The surface covered by the binder in this case lay on the carrier domain of aldehyde reductase lnaA from Aspergillus flavus. It spanned parts of several helices and their adjoining loops, mixing aromatic and aliphatic side chains with small polar residues, aspartates and an arginine. The binder was a nanobody (VHH) of 121 residues.

Target sequence: DNEDSTRGKLANLWASILGVPVPASNDNADFFLLGATSMQASLLISRIQKTFNVQVSLLTLYDNSSLIRLAGILEERI

Starting nanobody: QVQLQESGGGLVQAGGSLRLSCAASGRTFSIFFMGWFRQAPGTEREFVAAIKWSDGTLYYADSVKGRFTISIDKAKNTVYLQMNSLKPEDTAVYYCAALVPISIFPLEKYWGQGTQVTVSS

Here is the predicted structure of the unmutated complex.
Amino acid sequence: DNEDSTRGKLANLWASILGVPVPASNDNADFFLLGATSMQASLLISRIQKTFNVQVSLLTLYDNSSLIRLAGILEERI
Amino acid sequence: QVQLQESGGGLVQAGGSLRLSCAASGRTFSIFFMGWFRQAPGTEREFVAAIKWSDGTLYYADSVKGRFTISIDKAKNTVYLQMNSLKPEDTAVYYCAALVPISIFPLEKYWGQGTQVTVSS
Repeated sequence: DNEDSTRGKLANLWASILGVPVPASNDNADFFLLGATSMQASLLISRIQKTFNVQVSLLTLYDNSSLIRLAGILEERI
Repeated sequence: QVQLQESGGGLVQAGGSLRLSCAASGRTFSIFFMGWFRQAPGTEREFVAAIKWSDGTLYYADSVKGRFTISIDKAKNTVYLQMNSLKPEDTAVYYCAALVPISIFPLEKYWGQGTQVTVSS
């Protein structure tokens, strides 16, 4: 909900990478349903590591590809 | 390779219902998402509904929540879209889509040929 929250920061990364708006409150937001390519997935992982200092594998991203689920993973690992 | 075959489109009056089907064949064992997108003339293709194959999680666009239901028959590799309370703004070509991981990291998108849904007022 908050732009400074983990979910808000993650939504902003998704929007930057994908070139489309990503509201942080959208329960239907899924990185791959928004059209992400494999290259964009790799870029997201790199930016997550830089922004949050958290390592996320591609398999973790596939398993937790919604904004809500991925933000939850990041909050566990910060 | 995955092949997708849609059926069930047609002409219906506002307030009516249609049920779309999409049968997948080929290398279907690794489907990640399967679902529906639509495109009206002069617009970009937009998300409608999807199911995540591994856990059955259902996703809907806000514009169709409460009116459309996605379901699946895994034995037949078939996804259905039940469309109720149809409105003229639902008029579009509906495309079945599957997202498939096919090696380290690539996701491939497969599309059906589309089925026309026309809702008259």

All structures and binding changes came from computational prediction, not from measurement. Residues are numbered sequentially along each chain, without an antibody numbering scheme. Every mutation was made in the binder, and each mutant was compared with the parent sequence, meaning the best design up to that point. The starting nanobody could not be placed reliably on the target.

The first mutation, Y59K, was predicted to destabilize binding. It exchanged an aromatic ring in CDR2 for a flexible, positively charged chain. Neither sequence gave a dependable complex, so contacts could not explain the result, and the binder kept Tyr59.

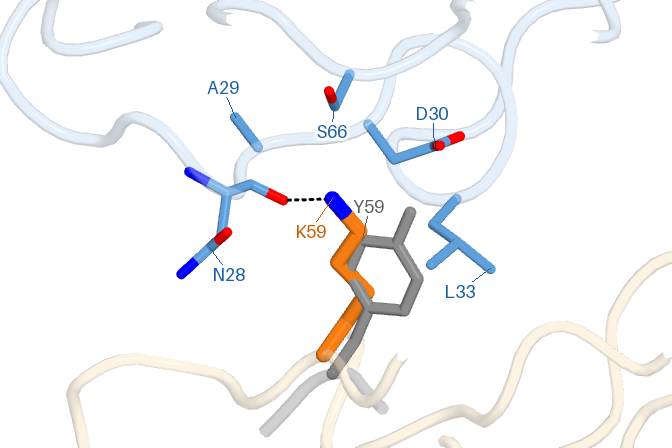
Y59K near target Asn28, Asp30, Leu33 and Ser66, with the old side chain in gray, the new one in orange and target residues in blue. Here and below, any dashes link polar atoms that lie close in one sampled model; the discussion ignores those that don't recur across predictions.

Against the target, T57E+K109R made for a far better predicted binder. A defined complex now emerged. In CDR2, Glu57 formed a salt bridge with target Arg69, while in CDR3, Arg109 hydrogen-bonded to the backbone of target Phe32 and Ala36 and rested against Gly35. Glutamate supplies a charge that threonine lacks, and arginine spreads its hydrogen-bond donors more widely than lysine. Either feature may have helped, and the pair entered the parent sequence together.

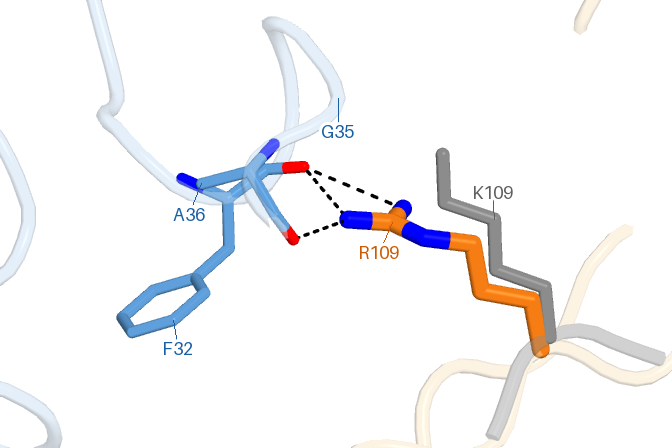
K109R beside target Phe32, Gly35 and Ala36.

Carrying K52R, the binder was expected to attach more firmly. Lys52 in CDR2 had hydrogen-bonded to target Ser65 and to the backbone of Tyr62 and Asp63. Arginine gave up the Asp63 bond but added a salt bridge to target Asp30 and lay against target Arg69. Flat guanidinium groups can stack despite their like charges, and nearby carboxylates probably eased the repulsion. The mutation was carried forward.

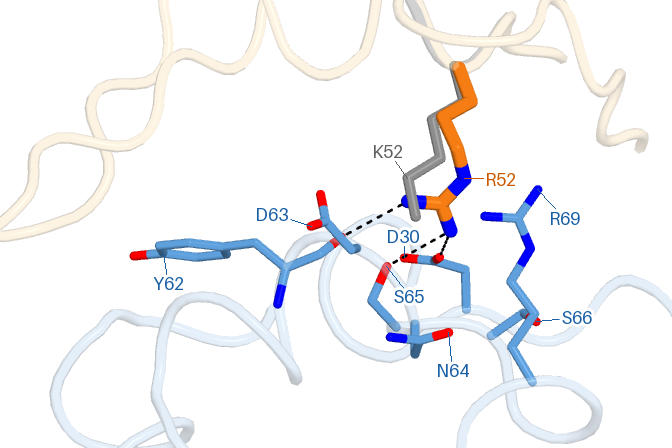
K52R among target Asp30, Tyr62, Asp63, Ser65 and Arg69.

With R52Q+R109F in place, the parent sequence remained by far the better predicted binder. The mutant had no dependable position on the target. Glutamine lacks the charge that paired Arg52 with target Asp30, and a phenyl ring cannot donate the hydrogen bonds that Arg109 made to the target backbone. Either loss could have been responsible.

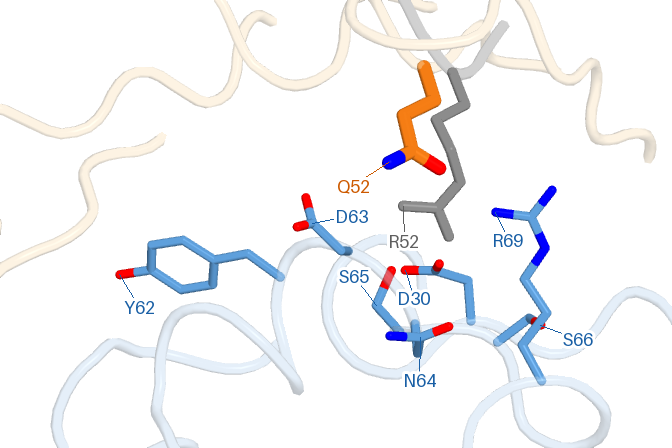
R52Q with target Asp30, Tyr62, Ser65 and Arg69.

The F33Y+L107Y mutant's predicted affinity decreased sharply. In the parent sequence, Phe33 of CDR1 lay against target Asp30 and Leu33, while Leu107 of CDR3 touched target Phe32 and hydrogen-bonded through its own backbone to target Ser38. The tyrosines left no well-defined complex. Their added bulk and polarity may have fitted poorly at one site or both.

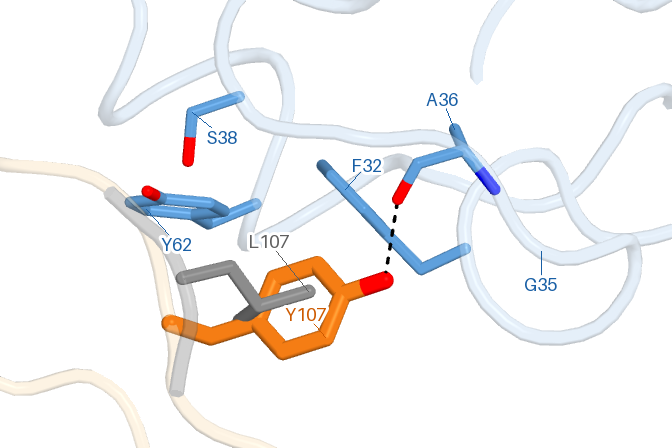
L107Y near target Phe32, Ser38 and Tyr62.

Swapping in P101F left the nanobody a stronger predicted binder. Both proline and phenylalanine at this CDR3 position contacted target Tyr62, so no new partner accounted for the gain. A phenyl ring may have matched the tyrosine more closely, or removing proline may have relaxed the loop. Phe101 joined the parent sequence.

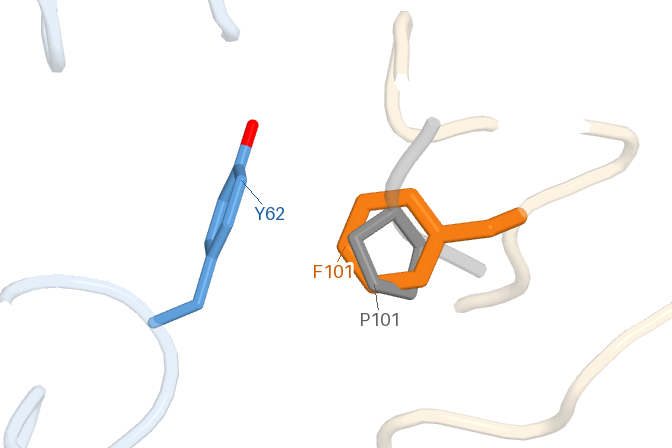
P101F beside target Tyr62.

For F32V+L99P, the computed verdict was a large destabilization of binding. The binder's Phe32, in CDR1, had contacted the target's Phe32 and Tyr62, and Leu99 in CDR3 had also leaned on target Phe32. The mutant's placement became uncertain. Valine may have been too short to reach these rings, and proline may have distorted CDR3, but the effects were not separated.

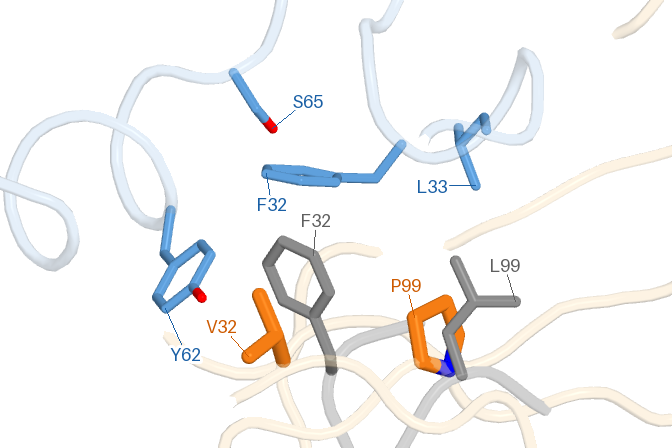
F32V+L99P with target Phe32, Leu33, Tyr62 and Ser65.

F101Q+R109L made for a much worse modelled binder, without a reliable bound arrangement. A polar amide replaced the ring that had met target Tyr62, and a hydrocarbon replaced the arginine that had bonded to the backbone of target Phe32 and Ala36. Both CDR3 sites plausibly lost the chemistry that suited their partners.

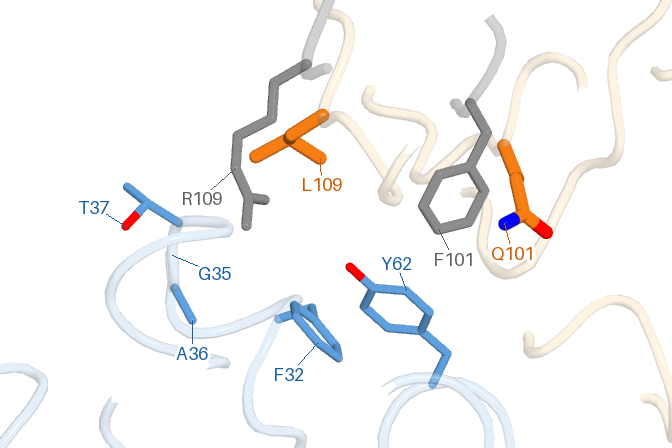
F101Q+R109L with target Phe32, Gly35, Ala36 and Tyr62.

Carrying R109M alone, the binder was predicted to hold far less firmly. Methionine made no persistent contact where arginine had engaged target Phe32, Gly35 and Ala36. Since methionine is also long and flexible, this single mutation suggested that reach was insufficient and that the polar head of arginine mattered.

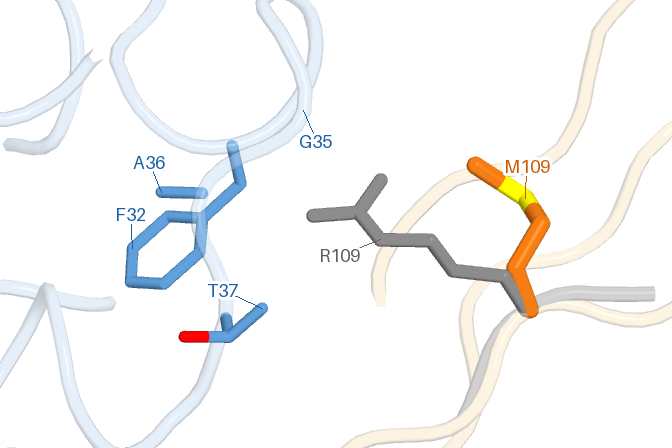
R109M near target Phe32, Gly35, Ala36 and Thr37.

When F105Y+R109Y was introduced, the parent sequence stayed ahead in predicted binding. Tyr105 in CDR3 contacted target Leu58, as phenylalanine had. Tyr109 preserved hydrogen bonding to the backbone of target Phe32 and Ala36, although its packing moved from Gly35 to Ala36. With so much retained, the contacts did not clearly explain the decline or assign it to either mutation.

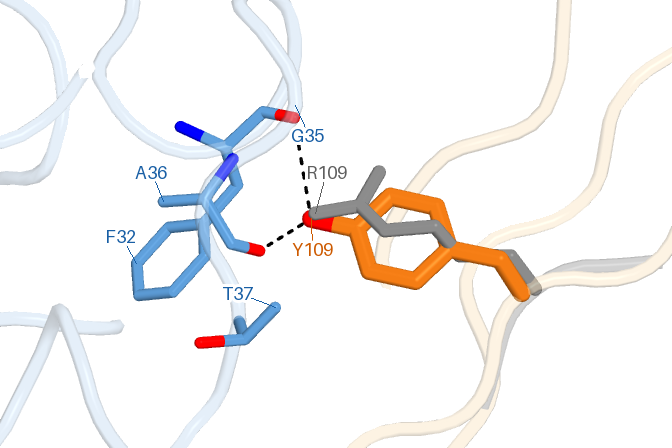
R109Y beside target Phe32, Gly35, Ala36 and Thr37.

The computed affinity of the F101T mutant decreased. Where phenylalanine had rested against target Tyr62, the short, polar threonine only grazed it. Because threonine also lacks proline's backbone constraint, the earlier gain at this position seemed more likely to have come from the ring's packing than from freeing CDR3 alone.

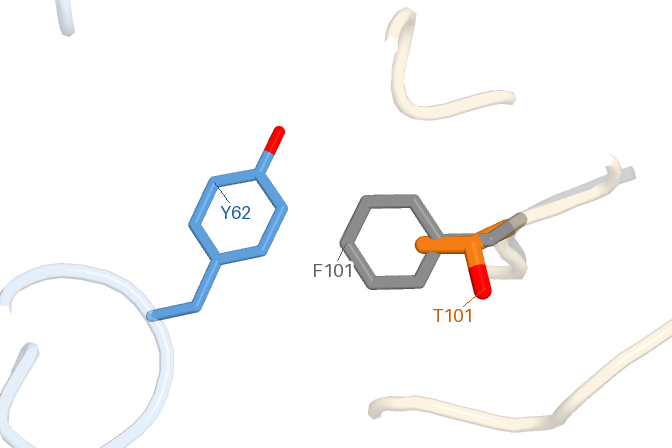
F101T beside target Tyr62.

Swapping in F33G+F105K left a far weaker predicted binder that could not be positioned with confidence. Glycine removed the CDR1 side chain that had covered target Asp30 and Leu33, and lysine put a charge where CDR3 had met target Leu58. Each mutation probably cost nonpolar packing, in unknown proportions.

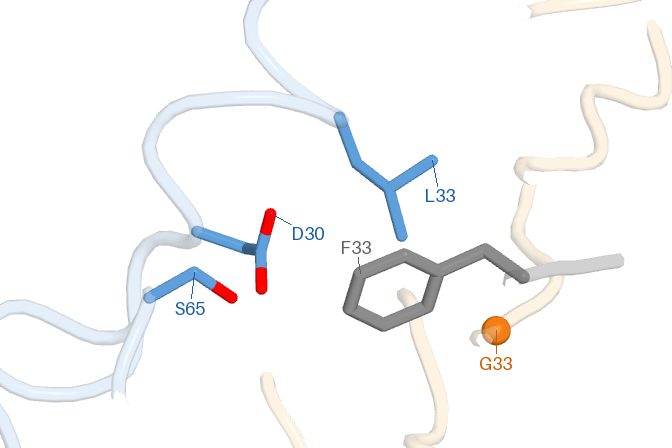
F33G near target Asp30, Leu33 and Ser65.

The single mutation F33S was computed to be strongly destabilizing for binding. Replacing the ring that lay on target Asp30 and Leu33 with a small hydroxyl-bearing side chain was enough to leave the complex undefined. This pointed to the binder's Phe33 as an anchor, presumably because it buried nonpolar surface that serine could not.

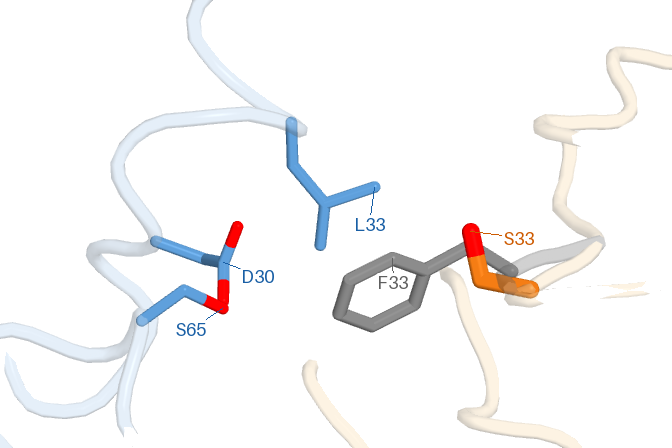
F33S, laid onto the pose of the parent sequence, with target Asp30, Leu33 and Ser65.

Against the target, D55Q made for a worse predicted binder. Asp55 in CDR2 had formed a salt bridge with target Arg69, whereas neutral glutamine merely brushed target Asp63. The binder's Arg52 also lost its packing against Arg69, which suggested that the aspartate had helped hold the two arginines together.

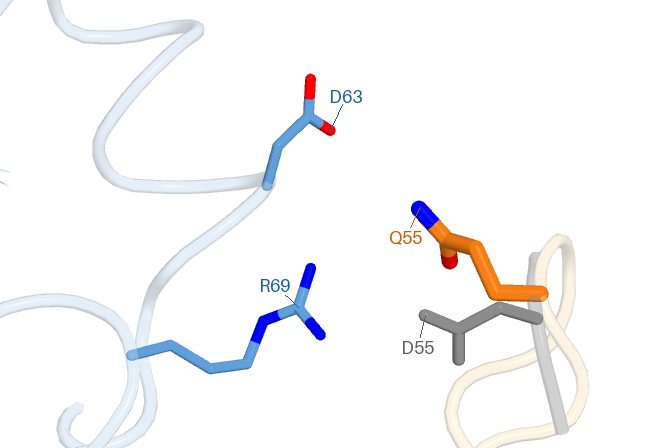
D55Q with target Asp63 and Arg69.

Bearing F33N+R52L, the nanobody was expected to attach much less firmly, and no trustworthy complex formed in the model. Asparagine replaced the CDR1 ring against target Asp30 and Leu33, while leucine in CDR2 could not reproduce arginine's polar bonds to target Asp30, Tyr62 and Ser65. The result agreed with earlier losses at these positions without isolating either.

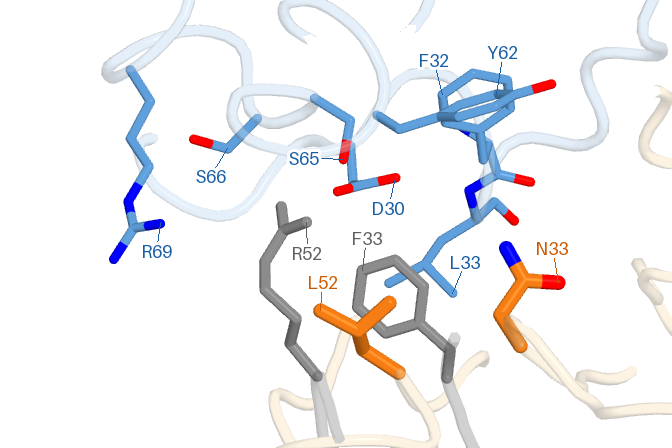
F33N+R52L among target Asp30, Leu33, Tyr62, Ser65 and Arg69.

With R109T in place, the parent sequence was again the better predicted binder. Threonine had no lasting contact with the target, probably because its hydroxyl sat on too short a side chain to reach the backbone of target Phe32 and Ala36. The contacts did not show why the penalty was milder than for methionine.

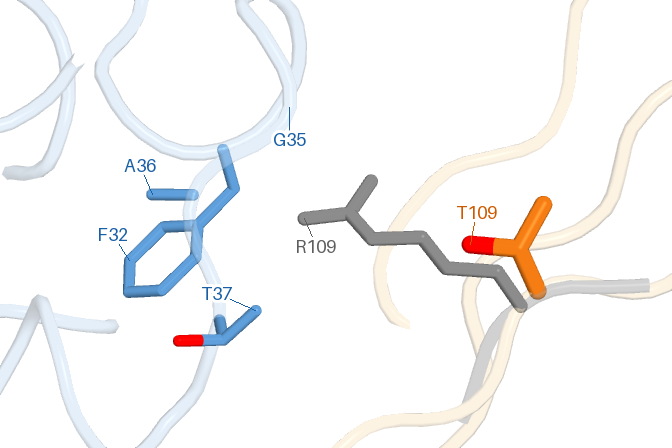
R109T near target Phe32, Gly35, Ala36 and Thr37.

The modelled affinity of the F33W+F101W mutant fell steeply. The tryptophans kept the same target partners, Asp30 and Leu33 for position 33 and Tyr62 for position 101. However, the binder's Arg52 lost its salt bridge to target Asp30, its hydrogen bond to Ser65 and its packing against Arg69, gaining only a bond to the backbone of Asp63. One or both larger rings had apparently disturbed this polar network.

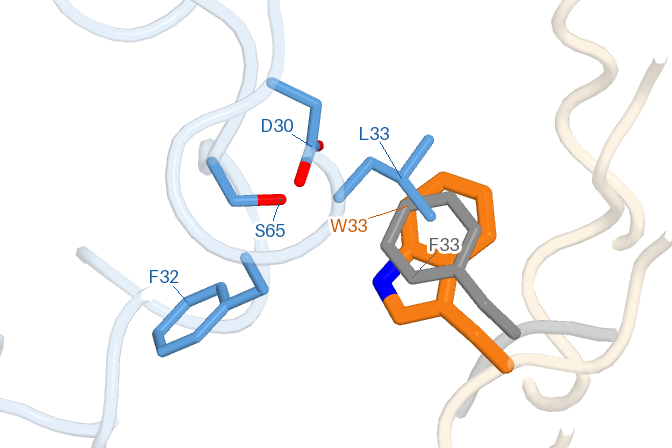
F33W with target Asp30, Phe32, Leu33 and Ser65.

Swapping in I104W left an about equally good predicted binder. Neither isoleucine nor tryptophan at this CDR3 position touched the target consistently, which probably explained the tolerance for extra bulk. The mutation was not retained.

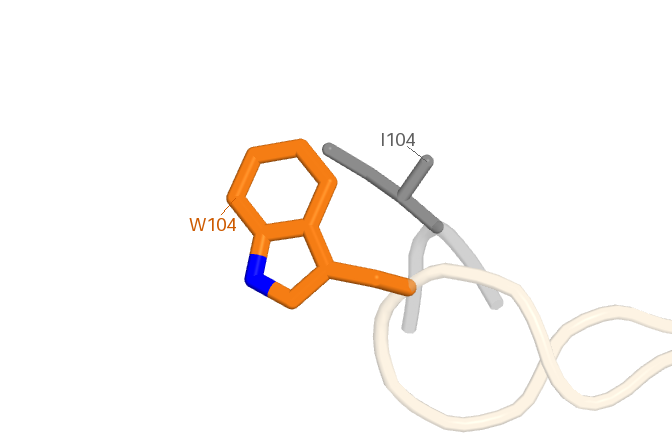
I104W in the binder, with no target residue near enough to be drawn.

The best design overall was therefore K52R+T57E+P101F+K109R. It was predicted to bind far better than the starting nanobody, and its interface was modelled with confidence.

Final sequence: QVQLQESGGGLVQAGGSLRLSCAASGRTFSIFFMGWFRQAPGTEREFVAAIRWSDGELYYADSVKGRFTISIDKAKNTVYLQMNSLKPEDTAVYYCAALVFISIFPLERYWGQGTQVTVSS

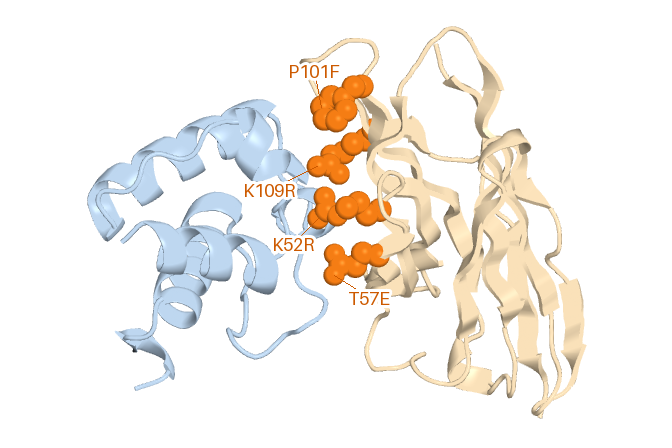
The whole final complex, with the target in pale blue, the binder in pale orange and the side chains that differ from the start as orange spheres.

The predictions favored a binder that combined closely fitted hydrophobic packing with specific polar contacts. On the binder, Phe32, Leu99 and Leu107 gathered around target Phe32, while Phe32 and Phe101 met target Tyr62 and Phe105 met target Leu58. Target Leu33 was covered by the binder's Phe33, Ala50, Tyr59 and framework Phe47, and the backbone of framework Tyr60 hydrogen-bonded to target Asn28. Single mutants supported phenylalanine at positions 33 and 101 and tyrosine over lysine at 59, whereas the evidence for positions 32, 99, 105 and 107 came only from paired mutations.

Among the polar positions, the predictions favored arginine at 52 to reach target Asp30, Tyr62 and Ser65, and acidic side chains at 55 and probably 57 to pair with target Arg69. Position 109 called for a long hydrogen-bond donor, preferably arginine, facing the backbone of target Phe32 and Ala36. The changes to avoid were small polar residues in place of the rings at 33 and 101, loss of the charge at 55, and short or nonpolar side chains at 109. Enlarging both rings to tryptophan was also disfavored, since it preserved their own contacts while disrupting those of Arg52.